# Substitutions at a nanobody interface with Csm2

The site on the CRISPR system Cms protein Csm2 poses a mixed chemical problem. Its largely helical surface places nonpolar side chains beside glutamates, asparagines and basic residues, so a binder must cover hydrophobic patches without stranding polar groups. The binder here is a 115-residue nanobody. All structures and binding effects are computed, not measured, and may be mistaken.

Target sequence: MALPNAQTIKEIIKGDTKKLVQEAERMGEHFRNLKAKRKELTTSQIRNVFGSVKKMEMKGFDANELRLLKPKLAYAAYRPGAKDGTRDLRTVLSTAIDCVEEDKEKFENFCNFFEAILAYHRAAGGK

Starting nanobody: QVQLQESGGGLVQAGGSLRLSCAASGSGEDIKFSTWYRQAPGKQREWVATMSRNGKENYASSVEGRFTLSRDNAKNTVYLQMNSLKPEDTAVYYCNLLVDLEFYWGQGTQVTVSS

Predicted complex (target, then binder):
């Protein structure tokens, strides 16, 4: 599995941009491998979560609003038709949210990580 | 649609300096990440440095202390200042920008460091 472990995610959220880029790229390739097995990430189901993150980035960080994205991620990952890719993304992002706590700078790093993951997924041929 | 223009490469003597530029045009969105890679002949592409929009910077150990990232948001341009250059820094340098969920690659600029 090409998913970062919890310690690596913590370092990314603390501001390690090398690990951020490296792990987001590995996740994009992971999603491409899942697509070959018909277990691909379907990002349409997480678009509302991404929109909420972008809105919070523009309007101001709220730790409670961020935590409330975790049930939205779970809903996307476990609704009928969701595949391993969406569940894997939920696992990584839910852990990353936990690392943010009350820290605005860590929230900004989380936003960076989320965007990088989606970008690398698209770069690898995902939808 | 974003267009990248890389510049600033060339030939320099060991110990010298160069500043690479990577300018993005065609989008109103800010650069989320800027990453520089380099590739010497016969070697794999090597990560050099990354800067996030919120100013977090990390460098490869081989260049830390000698290379510095910076940006000019008004010009939507990122820079790689390369000081104390060594012959082993000789490579084609590639700019990679993340803008609006898309990665854009420059075509590469040659940096040659002579002894």
């Amino acid at each position: 599995m090409a998913l970062p472990n919890a310690q690596t995610i913590k370092e990314i959220i603390k501001g390690d941009t090398k690990k951020l880029v490296q792990e987001a790229e590995r996740m994009g390739e992971h999603f491409r491998n899942l697509k070959a097995k018909r277990k691909e990430l379907t990002t349409s189901q997480i678009r509302n979560v991404f929109g909420s993150v972008k809105k919070m980035e523009m309007k101001g960080f709220d730790a409670n609003e961020l935590r409330l994205l975790k049930p939205k991620l779970a809903y996307a990952a476990y609704r009928p038709g969701a595949k391993d890719g969406t569940r894997d993304l939920r696992t990584v992002l839910s852990t990353a949210i936990d690392c943010v706590e009350e820290d605005k700078e860590k929230f900004e790093n989380f936003c960076n990580f989320f965007e990088a993951i989606l970008a690398y997924h698209r770069a690898a041929g995902g939808k | 649609q974003v267009q990248l223009q890389e510049s600033g490469g060339g030939l320099v003597q060991a110990g010298g300096s160069l500043r690479l530029s990577c300018a993005a045009s065609g989008s109103g969105e800010d650069i989320k990440f800027s990453t520089w890679y380099r590739q010497a002949p016969g070697k794999q592409r090597e990560w050099v440095a990354t800067m996030s929009r919120n100013g977090k910077e990390n460098y490869a150990s081989s260049v830390e202390g000698r290379f510095t990232l910076s940006r000019d948001n008004a010009k939507n341009t990122v820079y790689l200042q390369m000081n104390s250059l060594k012959p082993e820094d000789t490579a084609v340098y590639y700019c990679n920008l993340l803008v609006d969920l898309e990665f854009y690659w420059g075509q590469g600029t040659q940096v040659t460091v002579s002894s």

Numbering is sequential along each chain and follows no antibody scheme. Residues belong to the binder unless marked as the target's. Each variant is compared with the parent sequence, the best design at that point.

(1) The p.Leu98His variant shows a large loss in predicted binding relative to the parent sequence. Leu98, in CDR3, rests against target Ala119. The variant cannot be placed reliably on the target, so a mismatch between polar histidine and this nonpolar spot is only an inference. Leucine stays.

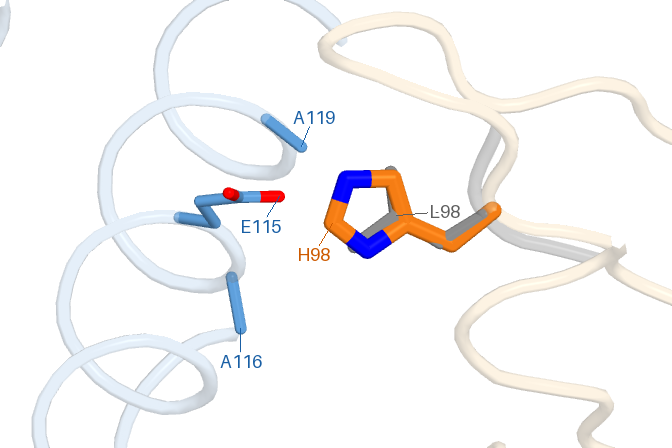
The p.Leu98His substitution, with the old side chain in gray, the new in orange, and target Glu115, Ala116 and Ala119 in blue. Dashes in these pictures mark polar contacts in a single prediction; a bond that most other predictions lack is treated as absent in the text.

(2) Carrying p.Asn58Ser, the binder forms a much stronger predicted interaction than the parent sequence. In CDR2, serine keeps asparagine's hydrogen bonds to target Thr17, gives up contact with target Asp16, and adds packing against target Lys18 and a hydrogen bond to its backbone. The shorter side chain probably fits this segment more closely. The substitution is carried forward.

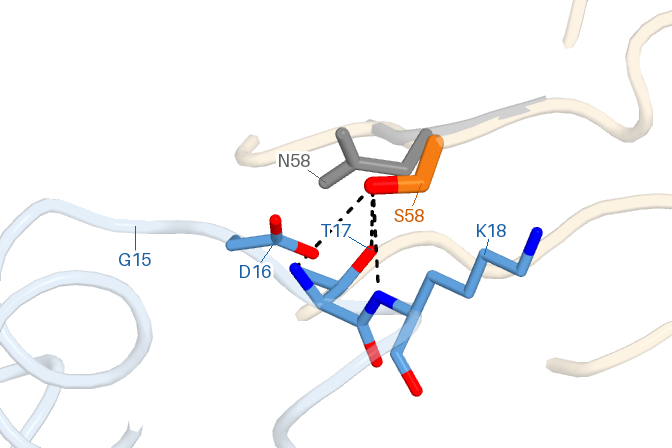
The p.Asn58Ser substitution beside target Asp16, Thr17 and Lys18.

(3) The combined effect of p.Gly28Thr, p.Arg53Asn, p.Lys56Asn and p.Phe103Leu on predicted binding is favorable. Arg53 only grazes target Glu57, whereas Asn53 hydrogen-bonds to target Asn112, which Asn54 releases. Position 56 trades a salt bridge with target Glu105 for a hydrogen bond to target Asn109. Leu103 still covers target Ala119 and Tyr120, and position 28 makes no lasting contact either way. Leu98 gains packing against target Glu115 and Ala116, and the Leu101 backbone bonds to that glutamate. All four are kept, though none can be credited alone.

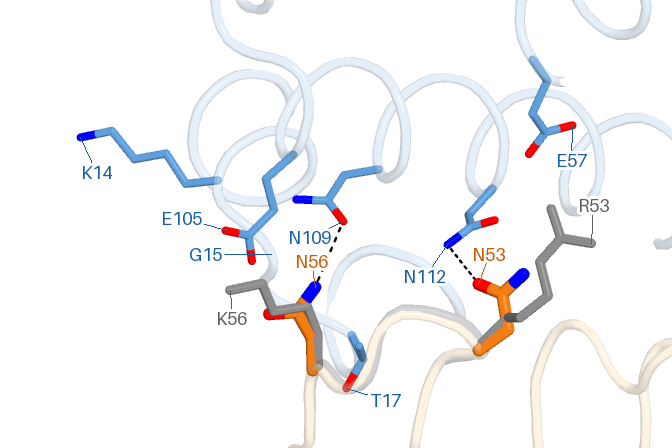
The p.Lys56Asn and p.Arg53Asn substitutions with target Glu57, Glu105, Asn109 and Asn112.

(4) One would expect the p.Leu98Ile variant to bind more weakly than the parent sequence. Its packing shifts from target Glu115 to target Tyr120, and Leu101 loses its backbone hydrogen bond to the glutamate. Branching nearer the backbone may displace the loop, suggesting that shape matters here as well as hydrophobicity. Leu98 is retained.

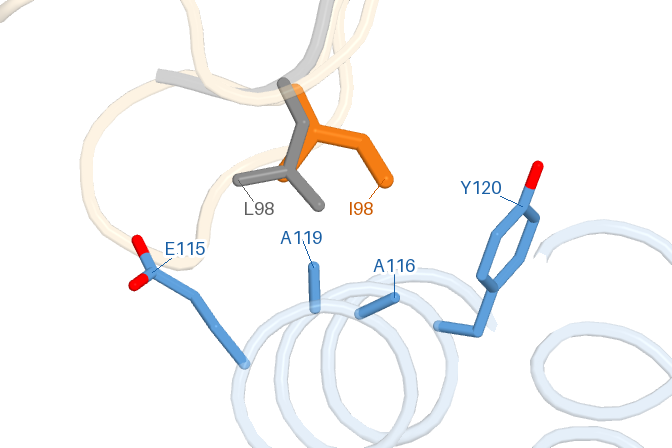
The p.Leu98Ile substitution near target Glu115, Ala116, Ala119 and Tyr120.

(5) The p.Asn54Lys variant is modelled to engage the target far less strongly than the parent sequence. Asn54 hydrogen-bonds to target Glu108 and Asn109, while lysine merely lies against the glutamate, forming no salt bridge. Ser58 also loses its bond to the target Thr17 backbone. Complementary charge apparently cannot replace a short amide that both donates and accepts hydrogen bonds. Asn54 stays.

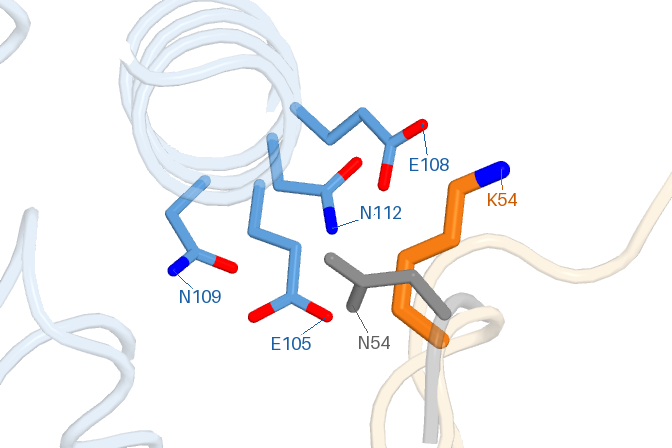
The p.Asn54Lys substitution with target Glu108 and Asn109.

(6) For p.Phe33Leu, the computed result is a gain in binding over the parent sequence. This CDR1 position keeps contact with target Leu20 but leaves target Asn112. The Asp100 backbone gains a hydrogen bond to target Glu115, while Leu98 and Leu101 lose packing against target Ala119 and Arg122, respectively. The contacts do not clearly explain the gain, though a smaller residue may let the loops settle. Leu33 is carried forward.

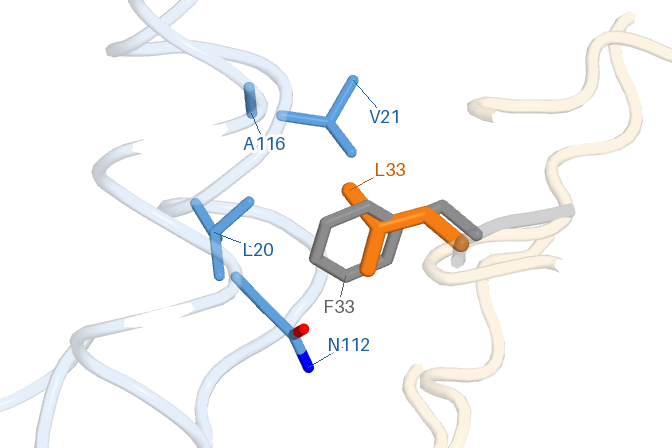
The p.Phe33Leu substitution beside target Leu20, Val21 and Asn112.

(7) With p.Asn54Phe, p.Asp100Pro, p.Leu101Arg and p.Glu102Gln, the predicted interaction is weaker than that of the parent sequence. Phe54 forfeits the hydrogen bonds to target Glu108 and Asn109, and Pro100, lacking a backbone NH, loses the bond to target Glu115. Gln102 gives up the salt bridge to target Arg122 just as Arg101 brings positive charge near it. Any of these could contribute, and none is kept.

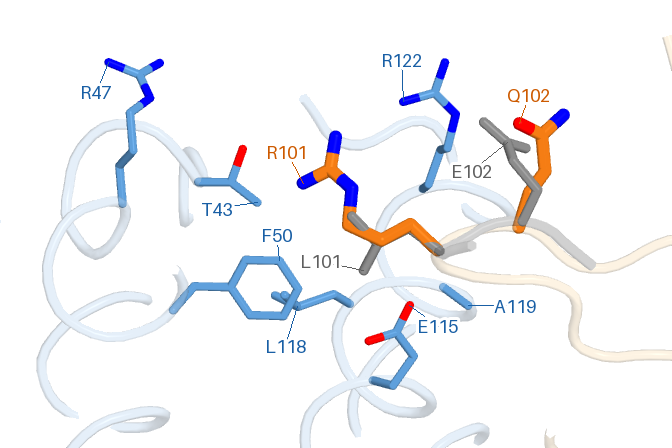
The p.Leu101Arg and p.Glu102Gln substitutions with target Phe50, Glu115 and Arg122.

(8) The predicted effect of p.Asn56Ser on binding is essentially null. Serine still touches target Gly15 but lacks the hydrogen bond to target Asn109, suggesting that this bond adds little. The parent sequence stands.

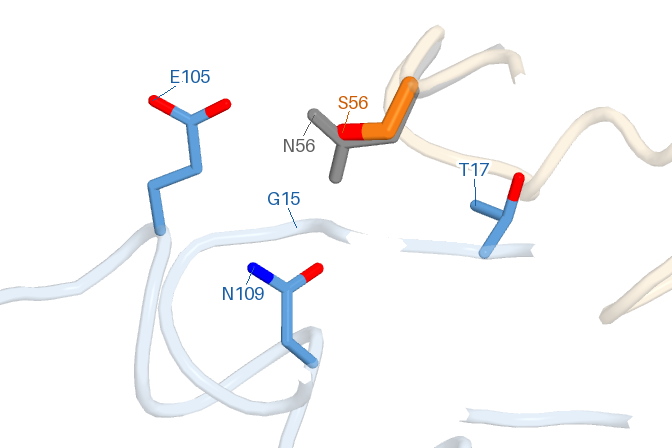
The p.Asn56Ser substitution near target Gly15 and Asn109.

(9) The variant combining p.Asn53Tyr, p.Asn56Arg, p.Asp100Glu and p.Leu101Ile is expected to bind more weakly than the parent sequence. Tyr53 lies against target Asn112 without hydrogen-bonding to it, although Asn54 picks up that partner. Arg56 forms a salt bridge with target Glu105, Glu100 preserves the backbone bond to target Glu115, and Ile101 adds contact with target Arg122. These contacts leave the loss unexplained, and the set is dropped.

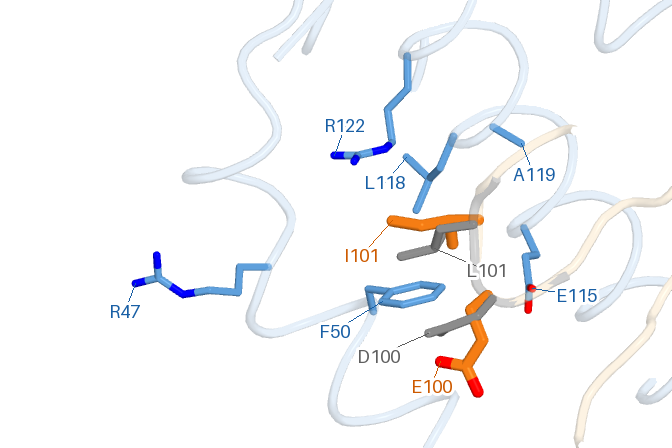
The p.Leu101Ile and p.Asp100Glu substitutions with target Phe50, Glu115, Leu118 and Arg122.

(10) The variant with p.Thr50Asn, p.Ser52Val, p.Asn54Val and p.Leu103Ile is predicted to engage the target far less strongly than the parent sequence. Asn50 remains against target Thr17 and Val21, Val52 moves closer to target Thr17 and Asn112, and Ile103 additionally reaches target Ala123. However, Val54 disengages and Lys32 loses its salt bridge to target Glu57. The added packing seems not to repay the polar losses, and the set is discarded.

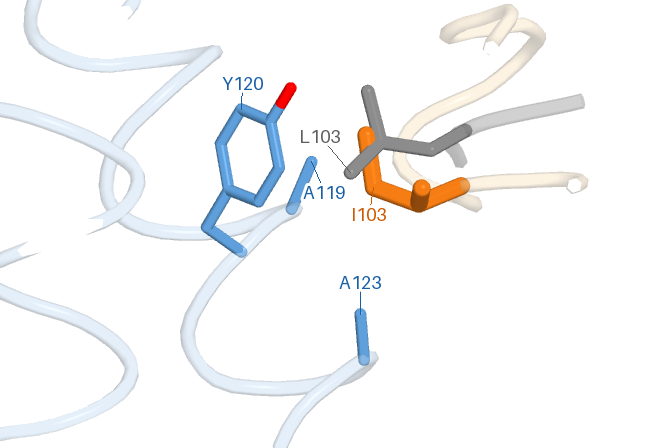
The p.Leu103Ile substitution beside target Ala119, Tyr120 and Ala123.

(11) For p.Val99Leu, computed binding is roughly at parity with the parent sequence. Either side chain only brushes target Glu115, and valine stays.

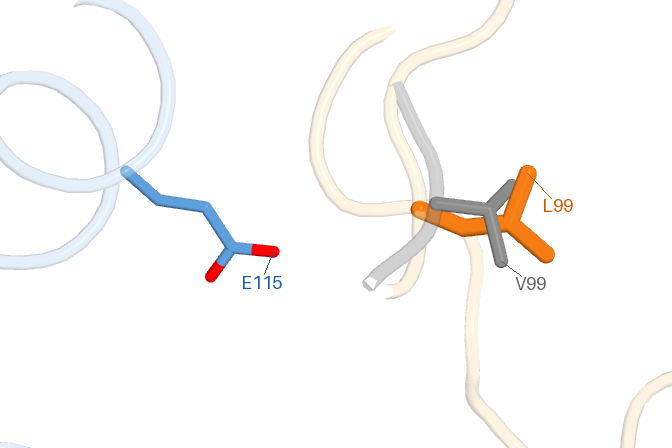
The p.Val99Leu substitution near target Glu115.

(12) Carrying p.Asn54Gln, p.Leu98Arg, p.Asp100Ser and p.Leu103Phe, the binder forms a weaker modelled interaction than the parent sequence. Gln54 hydrogen-bonds to target Glu108 but misses target Asn109. Arg98 gains a salt bridge to target Glu57 while Lys32 loses its own. Ser100 lets go of target Glu115, and Phe103 shifts off target Tyr120. The cause cannot be isolated, and none is retained.

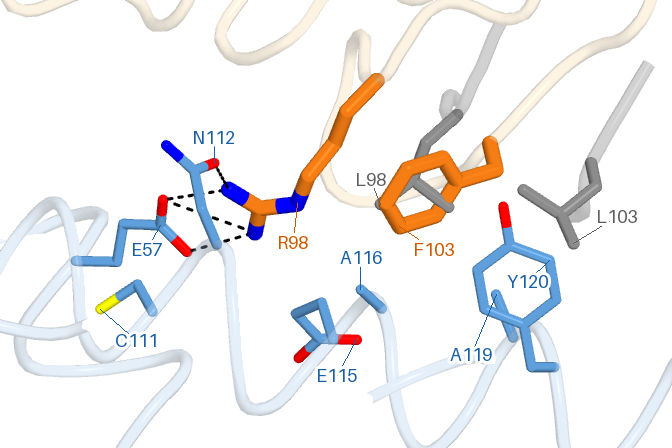
The p.Leu98Arg and p.Leu103Phe substitutions with target Glu57, Asn112, Glu115 and Tyr120.

(13) The p.Val99Ile substitution has no appreciable effect on predicted binding. Like valine, isoleucine scarcely reaches target Glu115, consistent with a peripheral position. The parent sequence is unchanged.

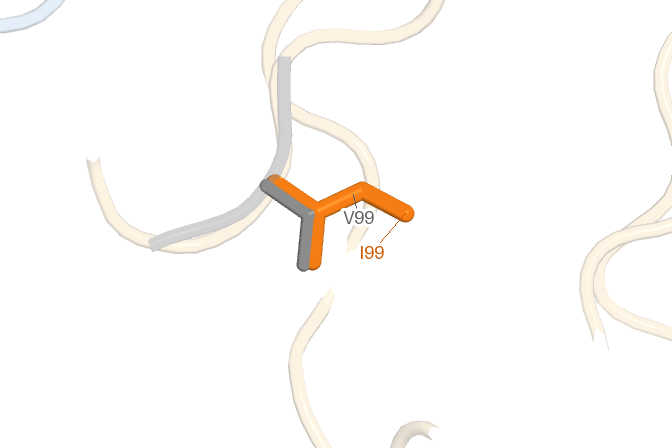
The p.Val99Ile substitution, with no target residue close enough to draw.

(14) One would expect the p.Glu57Lys variant to bind about as tightly as the parent sequence. Binder position 57 has only marginal contact with target Thr17 in either form, which probably explains why charge reversal is tolerated. Glutamate stays.

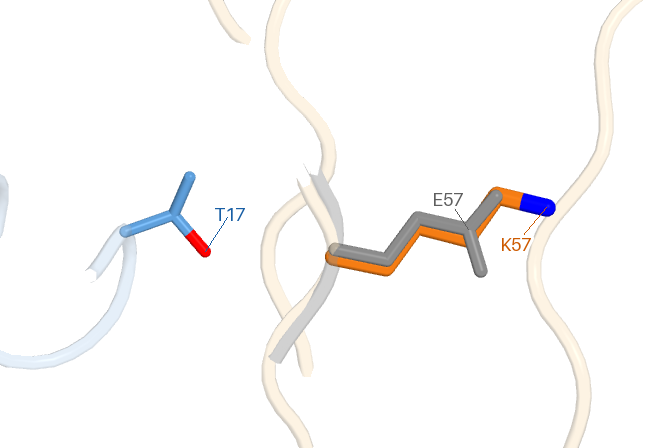
The binder's p.Glu57Lys substitution near target Thr17.

(15) The p.Asp100Lys variant is computed to engage the target about as strongly as the parent sequence. Both residues bond to target Glu115 through their backbone, so side-chain charge appears to matter little. Asp100 is retained.

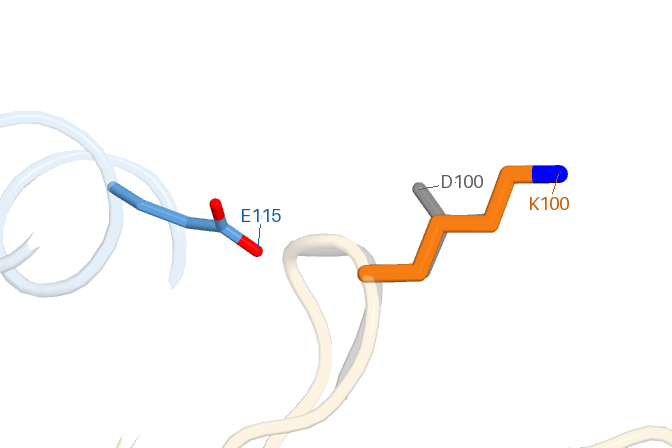
The p.Asp100Lys substitution beside target Glu115.

(16) Together, p.Thr35Ile, p.Ser52Thr, p.Asn53Tyr and p.Asn54Ser give a large loss in predicted binding relative to the parent sequence. Ile35 and Thr52 turn glancing contacts into packing against target Val21 and Thr17, respectively. However, positions 53 and 54 lose their hydrogen bonds to target Glu108, Asn109 and Asn112, and Thr50 and Ser58 shed bonds to target Thr17 and Lys18. Disruption of the CDR2 network is the likely cause, and the set is dropped.

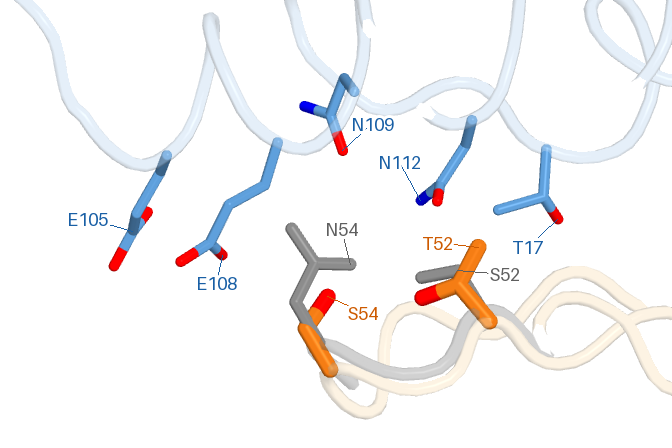
The p.Asn54Ser and p.Ser52Thr substitutions with target Thr17, Glu108, Asn109 and Asn112.

The best design overall is variant 6, carrying p.Gly28Thr, p.Phe33Leu, p.Arg53Asn, p.Lys56Asn, p.Asn58Ser and p.Phe103Leu. Its interface is confidently modelled, and its predicted binding is far better than that of the starting nanobody.

Final sequence: QVQLQESGGGLVQAGGSLRLSCAASGSTEDIKLSTWYRQAPGKQREWVATMSNNGNESYASSVEGRFTLSRDNAKNTVYLQMNSLKPEDTAVYYCNLLVDLELYWGQGTQVTVSS

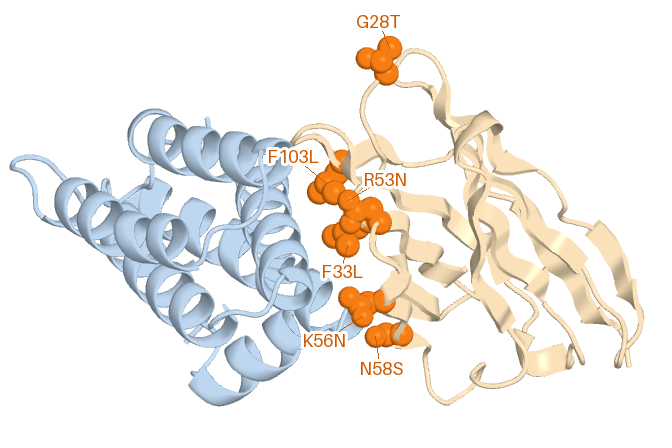
The final complex, with the target in pale blue, the binder in pale orange and side chains that differ from the start as orange spheres.

Against this target, the predictions favor compact polar side chains in CDR2: Ser58 and Thr50 at the target's Thr17 segment, Asn54 at target Glu108 and Asn109, and, less certainly, Asn53 at target Asn112. They favor leucine for packing, with Leu33 against target Leu20 and Leu98 against target Glu115 and Ala116. Leu101 covers target Phe50 and Leu118, and Leu103 covers target Ala119 and Tyr120, though neither is tested alone. Salt bridges join Lys32 to target Glu57 and Glu115, and Glu102 to target Arg122, also without separate tests.

Binder positions 56, 57, 99 and 100 tolerate the single substitutions tried. The changes to avoid are replacements of Asn54 or Leu98, since every variant containing one fares worse, and possibly tyrosine at 53, proline at 100 or positive charge beside target Arg122.